Fitting a nanobody to a bacterial superoxide dismutase

The surface covered by this nanobody is a patch of helices and loops on a superoxide dismutase from Aeromonadales. Aromatic and aliphatic side chains lie there alongside amides and charges of both signs.

The target sequence is: MSFAITPLKFEKTAVPFLSENTFNFHHGKHFQTYIDTANKLVAGTDYEGKTLEEIITTASGPLFNNAAQAWNHAFYFNCIGTAKKEVPAKLLELINANFDSFESFAEKFIASATTNFGSGWTWLVQTGPNFLKIVNTSNAGNPMVDGFTPLLTVDVWEHAYYLDYQNRRADYLKDFVEYIDWEFVASNLK

The starting nanobody is: DVQLQESGGGSVQAGGSLTLSCTASGLVSSIDVMGWYRQAPGKERELIATIFTGLVALYKDSVQGRFIITRDNTGDNTKSTVTLQMNRLKPEDTAVYYCNTWSRSLGKETWGQGTRVTVSS

Predicted complex (target, then binder):
């Protein structure tokens, strides 16, 4: 009846571009805090038994903020891989159709995330069977509230990368893109 | 602009403690991240401790559990002070320590002039 932290699918030392201490904080403390707070806020309410996705699309205020951040962090950690992977053919076809090439997509995604003002998230979303879009959200924002299907996200809150990259957000993003778990991303296609 | 005034530092025996302080003034409300870097002889400067809005702190492995970074703002928001409490110091902590601030809205990084710390065995 309660939300639980999603375990990392890799050893904290296995991601070449993020340190163990970044994961100790970001996953072990920060993500856990959102899970704990979401559980406290749903207790004794009509939201008991609802999924994080249901809460994100129906709630507001602190419950929305904590549920969305819990979901966003779980999703982000699942986007991270430990090795460079090829993009599955179906997803690559959609990327090419919507962005001309993978290289053009990566350039646009990094540019969007680099210039995302404030703290937040940058997303690759599916907006229809053959349509992809890059969108930014601030703070706890999540594209499911607009009816979009999240495929990929990157956390651009400073705590996600500052220990490893300081103010060099663009360098973090270049390395992130090199280590995306594209099989997870493709599995989110509808 | 942001101006930084560092204080603290000096020499201490291994196992000892020191406290470094850095006070930022000027456009203090624009500061998103404050932190401490260090540069040991012959090494590159490295970030060792950082503190964000909301007082979230992160540390490199080499100082985790020994160093504590804290940030305090004056009530009128004209100054912000970051402090590094350095405990159980080791000879390998010998370095010049630099205060640093980052402002996202200004796109500006500001450095202190550096504070020498020497740890004797």

Residues are numbered sequentially along each chain, not by an antibody scheme. On the target, helices contribute Asn21, Phe25, Glu158, His159, Tyr162, Leu163 and Arg169, while loops supply Gly118, Gln166 and Asn167. The nanobody meets them with its three CDR loops and part of its framework. All structures and effects described here are model-based predictions, and none has been tested at the bench. Each variant is compared with the parent sequence, meaning the best design up to that point.

1. The first edit is valine in place of Thr50, a CDR2 residue that only grazes the target's Tyr162. When introduced into this binder, it is predicted to improve binding. Val50 packs against the tyrosine. Valine has nearly the shape of threonine, with a methyl group where the hydroxyl was, so the gain probably comes from offering the ring a fully nonpolar neighbour. Val50 joins the parent sequence.

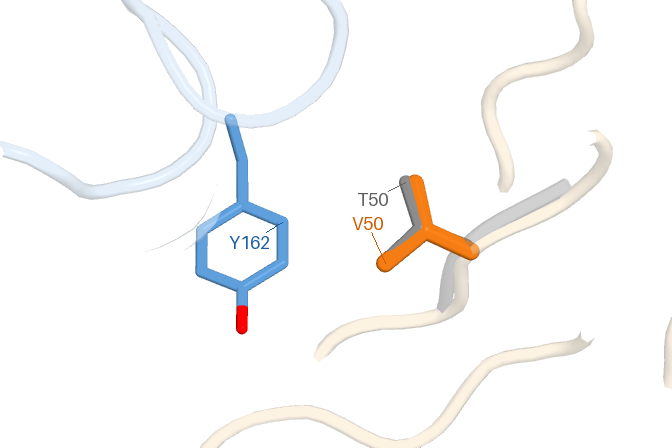
Valine in place of Thr50 beside the target's Tyr162, with the old side chain in gray, the new one in orange and the target in blue. Throughout, dashed lines are the polar contacts of just the one model drawn; the discussion ignores those that don't recur across predictions.

2. In CDR1, Val33 also rests on the target's Tyr162. The variant with methionine in place of Val33 is predicted to bind less strongly. Met33 keeps that contact and reaches the target's Glu158, but the binder's Ser105 loses its packing on the target's Phe117. A long, flexible side chain may fit here less well than a compact one, even though it reaches further. Valine stays.

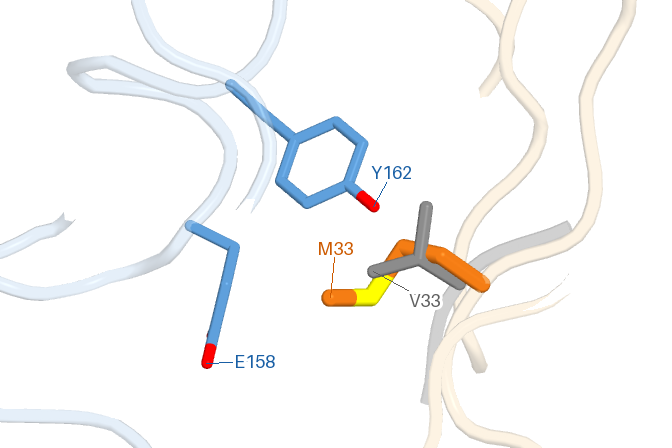
Methionine in place of Val33, shown with the target's Glu158 and Tyr162.

3. Phe52 in CDR2 lies against the target's Glu158, His159 and Tyr162. With isoleucine in place of Phe52, the predicted change in binding is essentially none. Ile52 holds on to Glu158 and His159, and exchanges Tyr162 for the target's Trp157. This suggests that the position does not require an aromatic ring. With no clear gain, the parent sequence keeps Phe52.

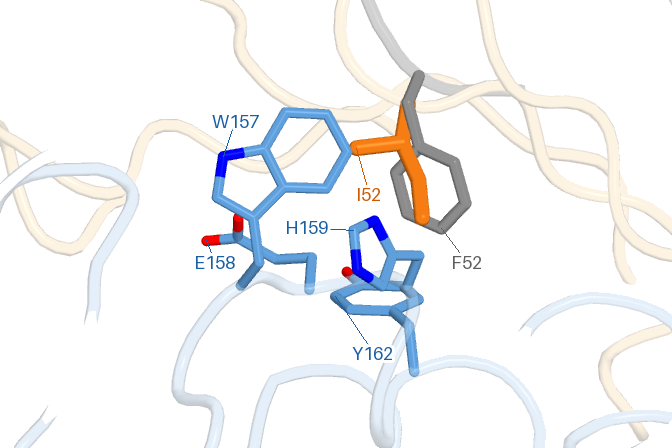
Isoleucine in place of Phe52, among the target's Trp157, Glu158, His159 and Tyr162.

4. Next comes glutamate in place of Arg104, in CDR3. The arginine packs on the target's Gly118 and forms a salt bridge with Glu158, while sitting near the positive charge of Arg169. Against the target, this reversal of charge is predicted to make for a better binder. Glu104 pairs with Arg169 and now has Glu158 as its like-charged neighbour. It also packs on the target's Phe117 and hydrogen-bonds to the backbone of Gly118. Elsewhere, the binder's Ser105 leaves Phe117, and its Asp61 gains a backbone hydrogen bond to the target's Asn21. Either charge meets both attraction and repulsion here, so the advantage may lie in how well glutamate fits the loop while reaching Arg169. The edit is carried forward.

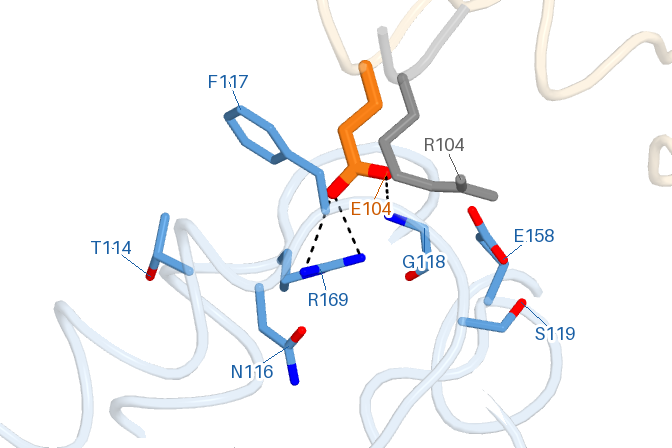
Glutamate in place of Arg104, with nearby target residues including Phe117, Gly118, Glu158 and Arg169.

5. The neighbouring CDR3 residue, Ser105, now has no stable contact with the target. With tryptophan in place of Ser105, predicted binding is greatly diminished. The tryptophan finds no lasting partner either. The binder's Trp102 picks up the target's Tyr162, while its Asp61 loses packing and a backbone hydrogen bond with Asn21. The bulky ring might disturb the loop, but these contacts do not explain so large a loss. Serine is kept.

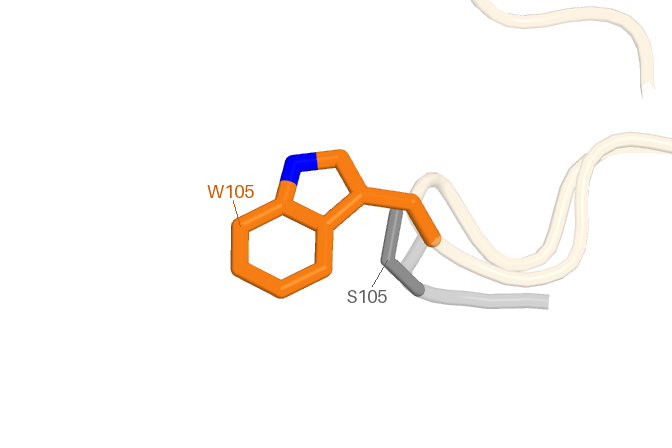
Tryptophan in place of Ser105, with no target residue near enough to be drawn.

6. Back in CDR2, the edit is glutamine in place of Phe52, whose ring touches the target's Glu158, His159 and Tyr162. Introduced into this binder, it is expected to impair binding. Gln52 packs on Glu158 and hydrogen-bonds both to that residue and to the backbone of His159, but it no longer touches Tyr162. Isoleucine gave up the tyrosine without a penalty, so polarity is the likelier problem: the new hydrogen bonds may not repay the cost of taking an amide out of water. The edit is dropped.

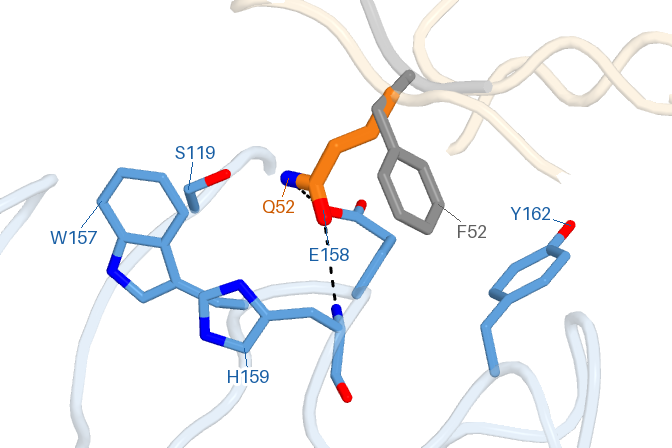
Glutamine in place of Phe52, with target residues including Glu158, His159 and Tyr162.

7. Tyr59 in CDR2 makes a backbone hydrogen bond to the target's Asn21. The variant with aspartate in place of Tyr59 is predicted to bind far less strongly. That hydrogen bond survives, but contacts shift across the interface. The binder's Tyr37, Leu47 and Leu58 lose the target's Gln166, Tyr162 and His159, respectively. Its Val33 gains Glu158, its Trp102 gains Tyr162, and its Asp32 ends up near the like charge of Glu158. The loss seems tied to this wider rearrangement, whose cause is unclear. Tyr59 remains.

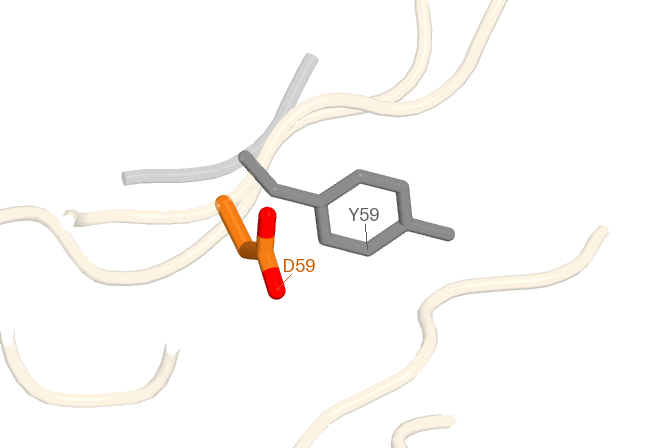
Aspartate in place of Tyr59, where no target residue lies close enough to be shown.

8. Asp32 in CDR1 just brushes the target's Glu158. With valine in place of Asp32, the computed change in binding is a decrease. Val32 is equally marginal to the interface, although the binder's Val33 now packs on Glu158. Removing an acid near another acid might seem helpful, and the contacts do not show why it is not. The parent sequence keeps its aspartate.

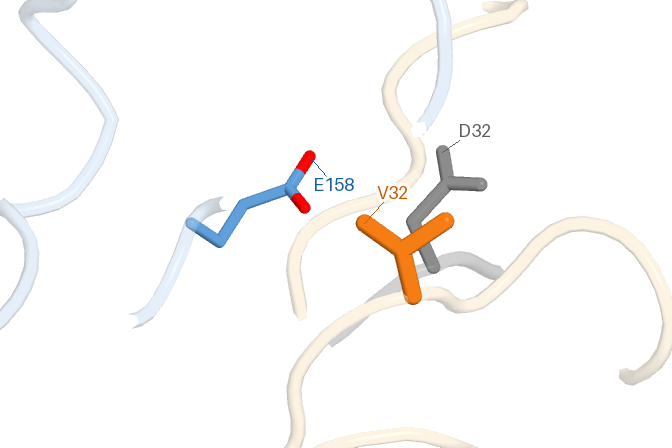
Valine in place of Asp32, near the target's Glu158.

9. Leu58 in CDR2 nestles against the target's Phe25, His159 and Leu163. Lysine in place of Leu58 is expected to make for a far worse binder. The variant has no reliable modelled position on the target, so its contacts cannot be read. A plausible reason is that this largely nonpolar patch suits the shape of leucine and offers little to a charged amine. Leucine is retained.

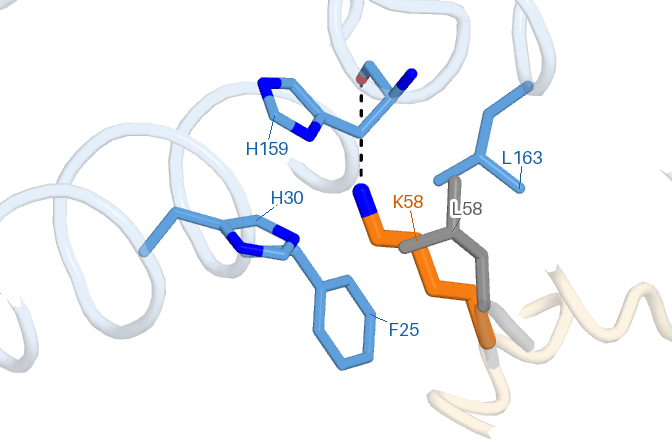
Lysine in place of Leu58, shown with the target's Phe25, His30, His159 and Leu163.

10. In CDR3, Glu109 makes only glancing contact with the target's Asn167. With methionine in place of Glu109, modelled binding is diminished. Met109 does pack on Asn167, and the binder's Lys60 and Trp102 gain the target's Leu163 and Tyr162. However, its Leu58 loses His159, its Asp61 loosens its hold on Asn21, and its Asp32 comes near Glu158. A closer fit at this spot seems to come at the expense of the fit elsewhere, and the edit is set aside.

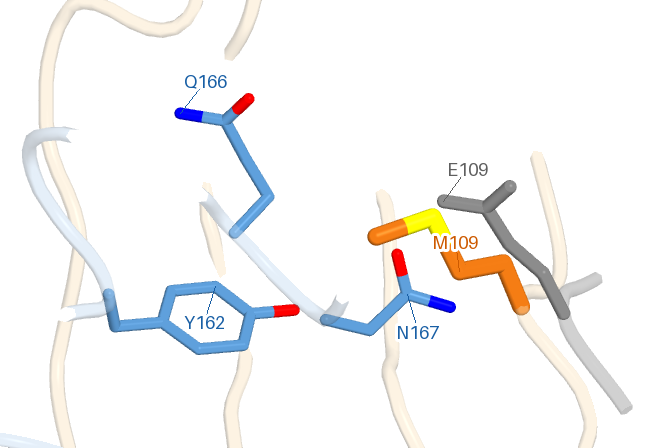
Methionine in place of Glu109, beside the target's Tyr162, Gln166 and Asn167.

11. This variant has aspartate in place of Glu104, the CDR3 residue that packs on the target's Phe117, bonds to the backbone of Gly118 and pairs with Arg169 close to Glu158. When introduced into the binder, the edit is predicted to impair binding. Asp104 reproduces all of those interactions. Elsewhere, the binder's Trp102 gains Tyr162 and its Asp61 loses the backbone hydrogen bond to Asn21. With a side chain one carbon shorter, the binder may have to shift to reach the same partners, which suggests that length matters as well as charge. Glutamate stays.

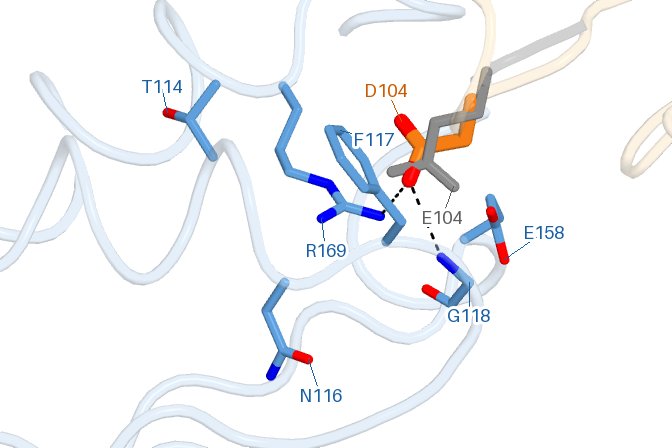
Aspartate in place of Glu104, with target residues including Phe117, Gly118, Glu158 and Arg169.

12. Val50 in CDR2 packs on the target's Tyr162. The variant with aspartate in place of Val50 is expected to bind much less strongly, and no dependable bound arrangement emerges for it. Burying a carboxylate against an aromatic ring is likely to be costly. The predictions at this position follow polarity, with valine ahead of threonine and aspartate far behind valine. Val50 is kept.

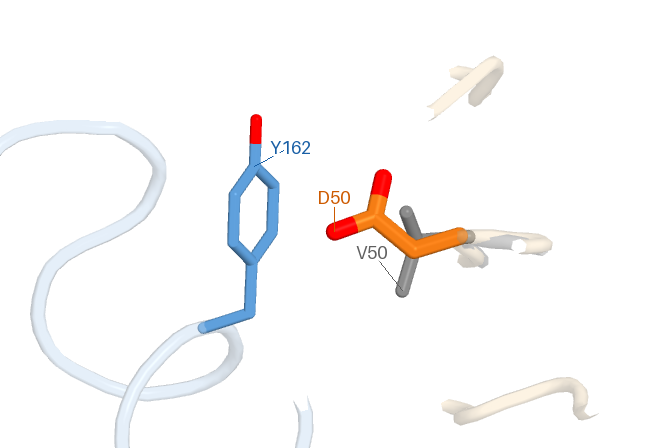
Aspartate in place of Val50 next to the target's Tyr162, with the variant laid onto the earlier design's pose.

13. The next edit is phenylalanine in place of Leu58, the CDR2 residue lying on the target's Phe25, His159 and Leu163. The predicted change in binding is a large decrease. Phe58 touches the same residues, but the binder's Tyr37 loses Gln166, its Glu104 loses Phe117, and its Asp61 loses the backbone bond to Asn21. Its Val33 and Trp102 gain packing, while its Asp32 nears Glu158. The larger, rigid ring may push the binder out of register. Together with the lysine result, this suggests a need for both the right size and nonpolar character, so Leu58 remains.

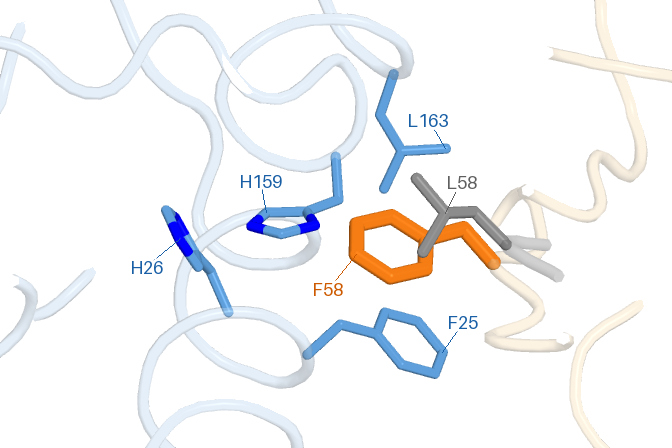
Phenylalanine in place of Leu58, among the target's Phe25, His26, His159 and Leu163.

14. Here the edit is leucine in place of Phe52, again at the CDR2 position facing the target's Glu158, His159 and Tyr162. Against the target, it makes for a better predicted binder. Leu52 keeps all of that packing, and the binder's neighbouring Thr53 now hydrogen-bonds to Glu158 through both backbone and side chain. Leucine may be small enough to let the loop settle closer while staying nonpolar, unlike glutamine. Isoleucine is the same size but branches nearer the backbone, and it yields neither the Tyr162 contact nor the Thr53 bonds. Leu52 enters the parent sequence.

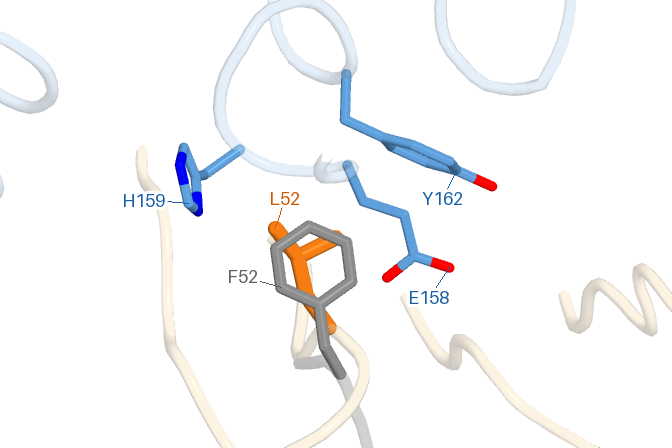
Leucine in place of Phe52, against the target's Glu158, His159 and Tyr162.

15. Aspartate in place of Tyr59 is tried again, now with Leu52 present; the tyrosine's contact is still its backbone hydrogen bond to the target's Asn21. In this variant, predicted binding is more or less preserved. The hydrogen bond persists, the binder's Leu47 loses Tyr162, and its Lys60 packs on the target's Leu163 and bonds to that residue's backbone. An edit that was very costly alongside Phe52 is thus about neutral alongside Leu52, perhaps because a better-seated CDR2 resists rearrangement. It brings no clear gain, so Tyr59 stays.

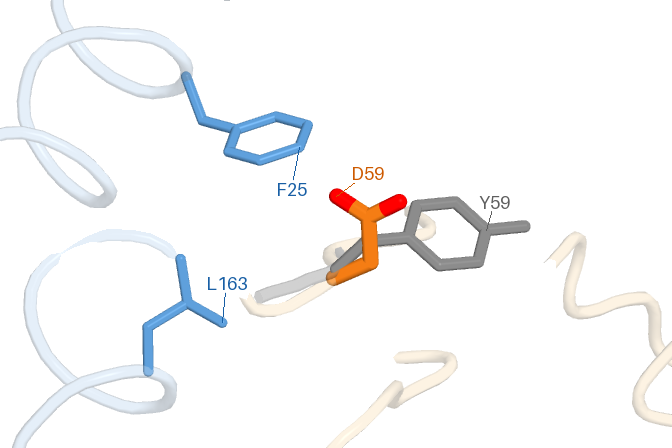
Aspartate in place of Tyr59, shown with the target's Phe25 and Leu163.

The best design overall is variant 14, which carries valine in place of Thr50, leucine in place of Phe52 and glutamate in place of Arg104. It is predicted to bind far better than the starting nanobody, and its interface is modelled with confidence.

Its sequence is: DVQLQESGGGSVQAGGSLTLSCTASGLVSSIDVMGWYRQAPGKERELIAVILTGLVALYKDSVQGRFIITRDNTGDNTKSTVTLQMNRLKPEDTAVYYCNTWSESLGKETWGQGTRVTVSS

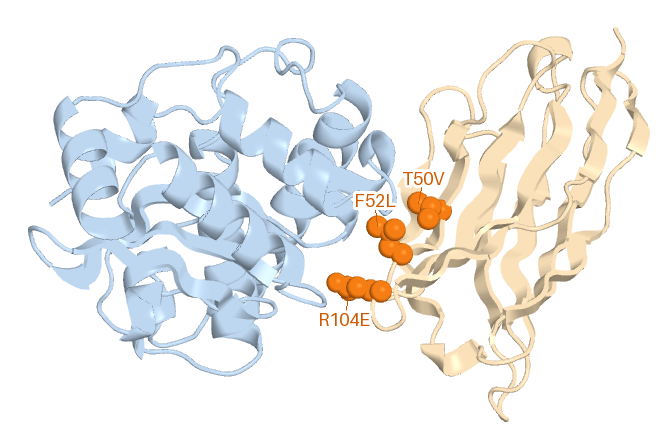
The whole final complex, with the target in pale blue, the binder in pale orange and the side chains that differ from the start as orange spheres.

For this target, the predictions favor modestly sized aliphatic side chains at the heart of the interface. The binder's Val33 and Val50 cover the target's Tyr162, its Leu52 fits against Glu158, His159 and Tyr162, and its Leu58 meets Phe25, His159 and Leu163. Around them, the binder's Tyr37, Leu47, Val56 and Trp102 add packing, though none of these was varied.

Polar contacts complete the fit. The predictions prefer glutamate at binder position 104, with the charge and reach to engage the target's Arg169 and the Gly118 backbone. The binder's Thr53 bonds to Glu158, and its Asp61 and the backbone of position 59 hold Asn21.

The predictions argue against charge at binder positions 50 and 58, a polar amide at 52, and extra bulk at 33, 58 or 105. They also discourage swapping the peripheral acids at 32 and 109 for nonpolar residues, and show that the cost of losing Tyr59 depends on the rest of CDR2. A new local contact is not enough on its own: the favored side chains are those that fit while leaving the wider interface largely intact.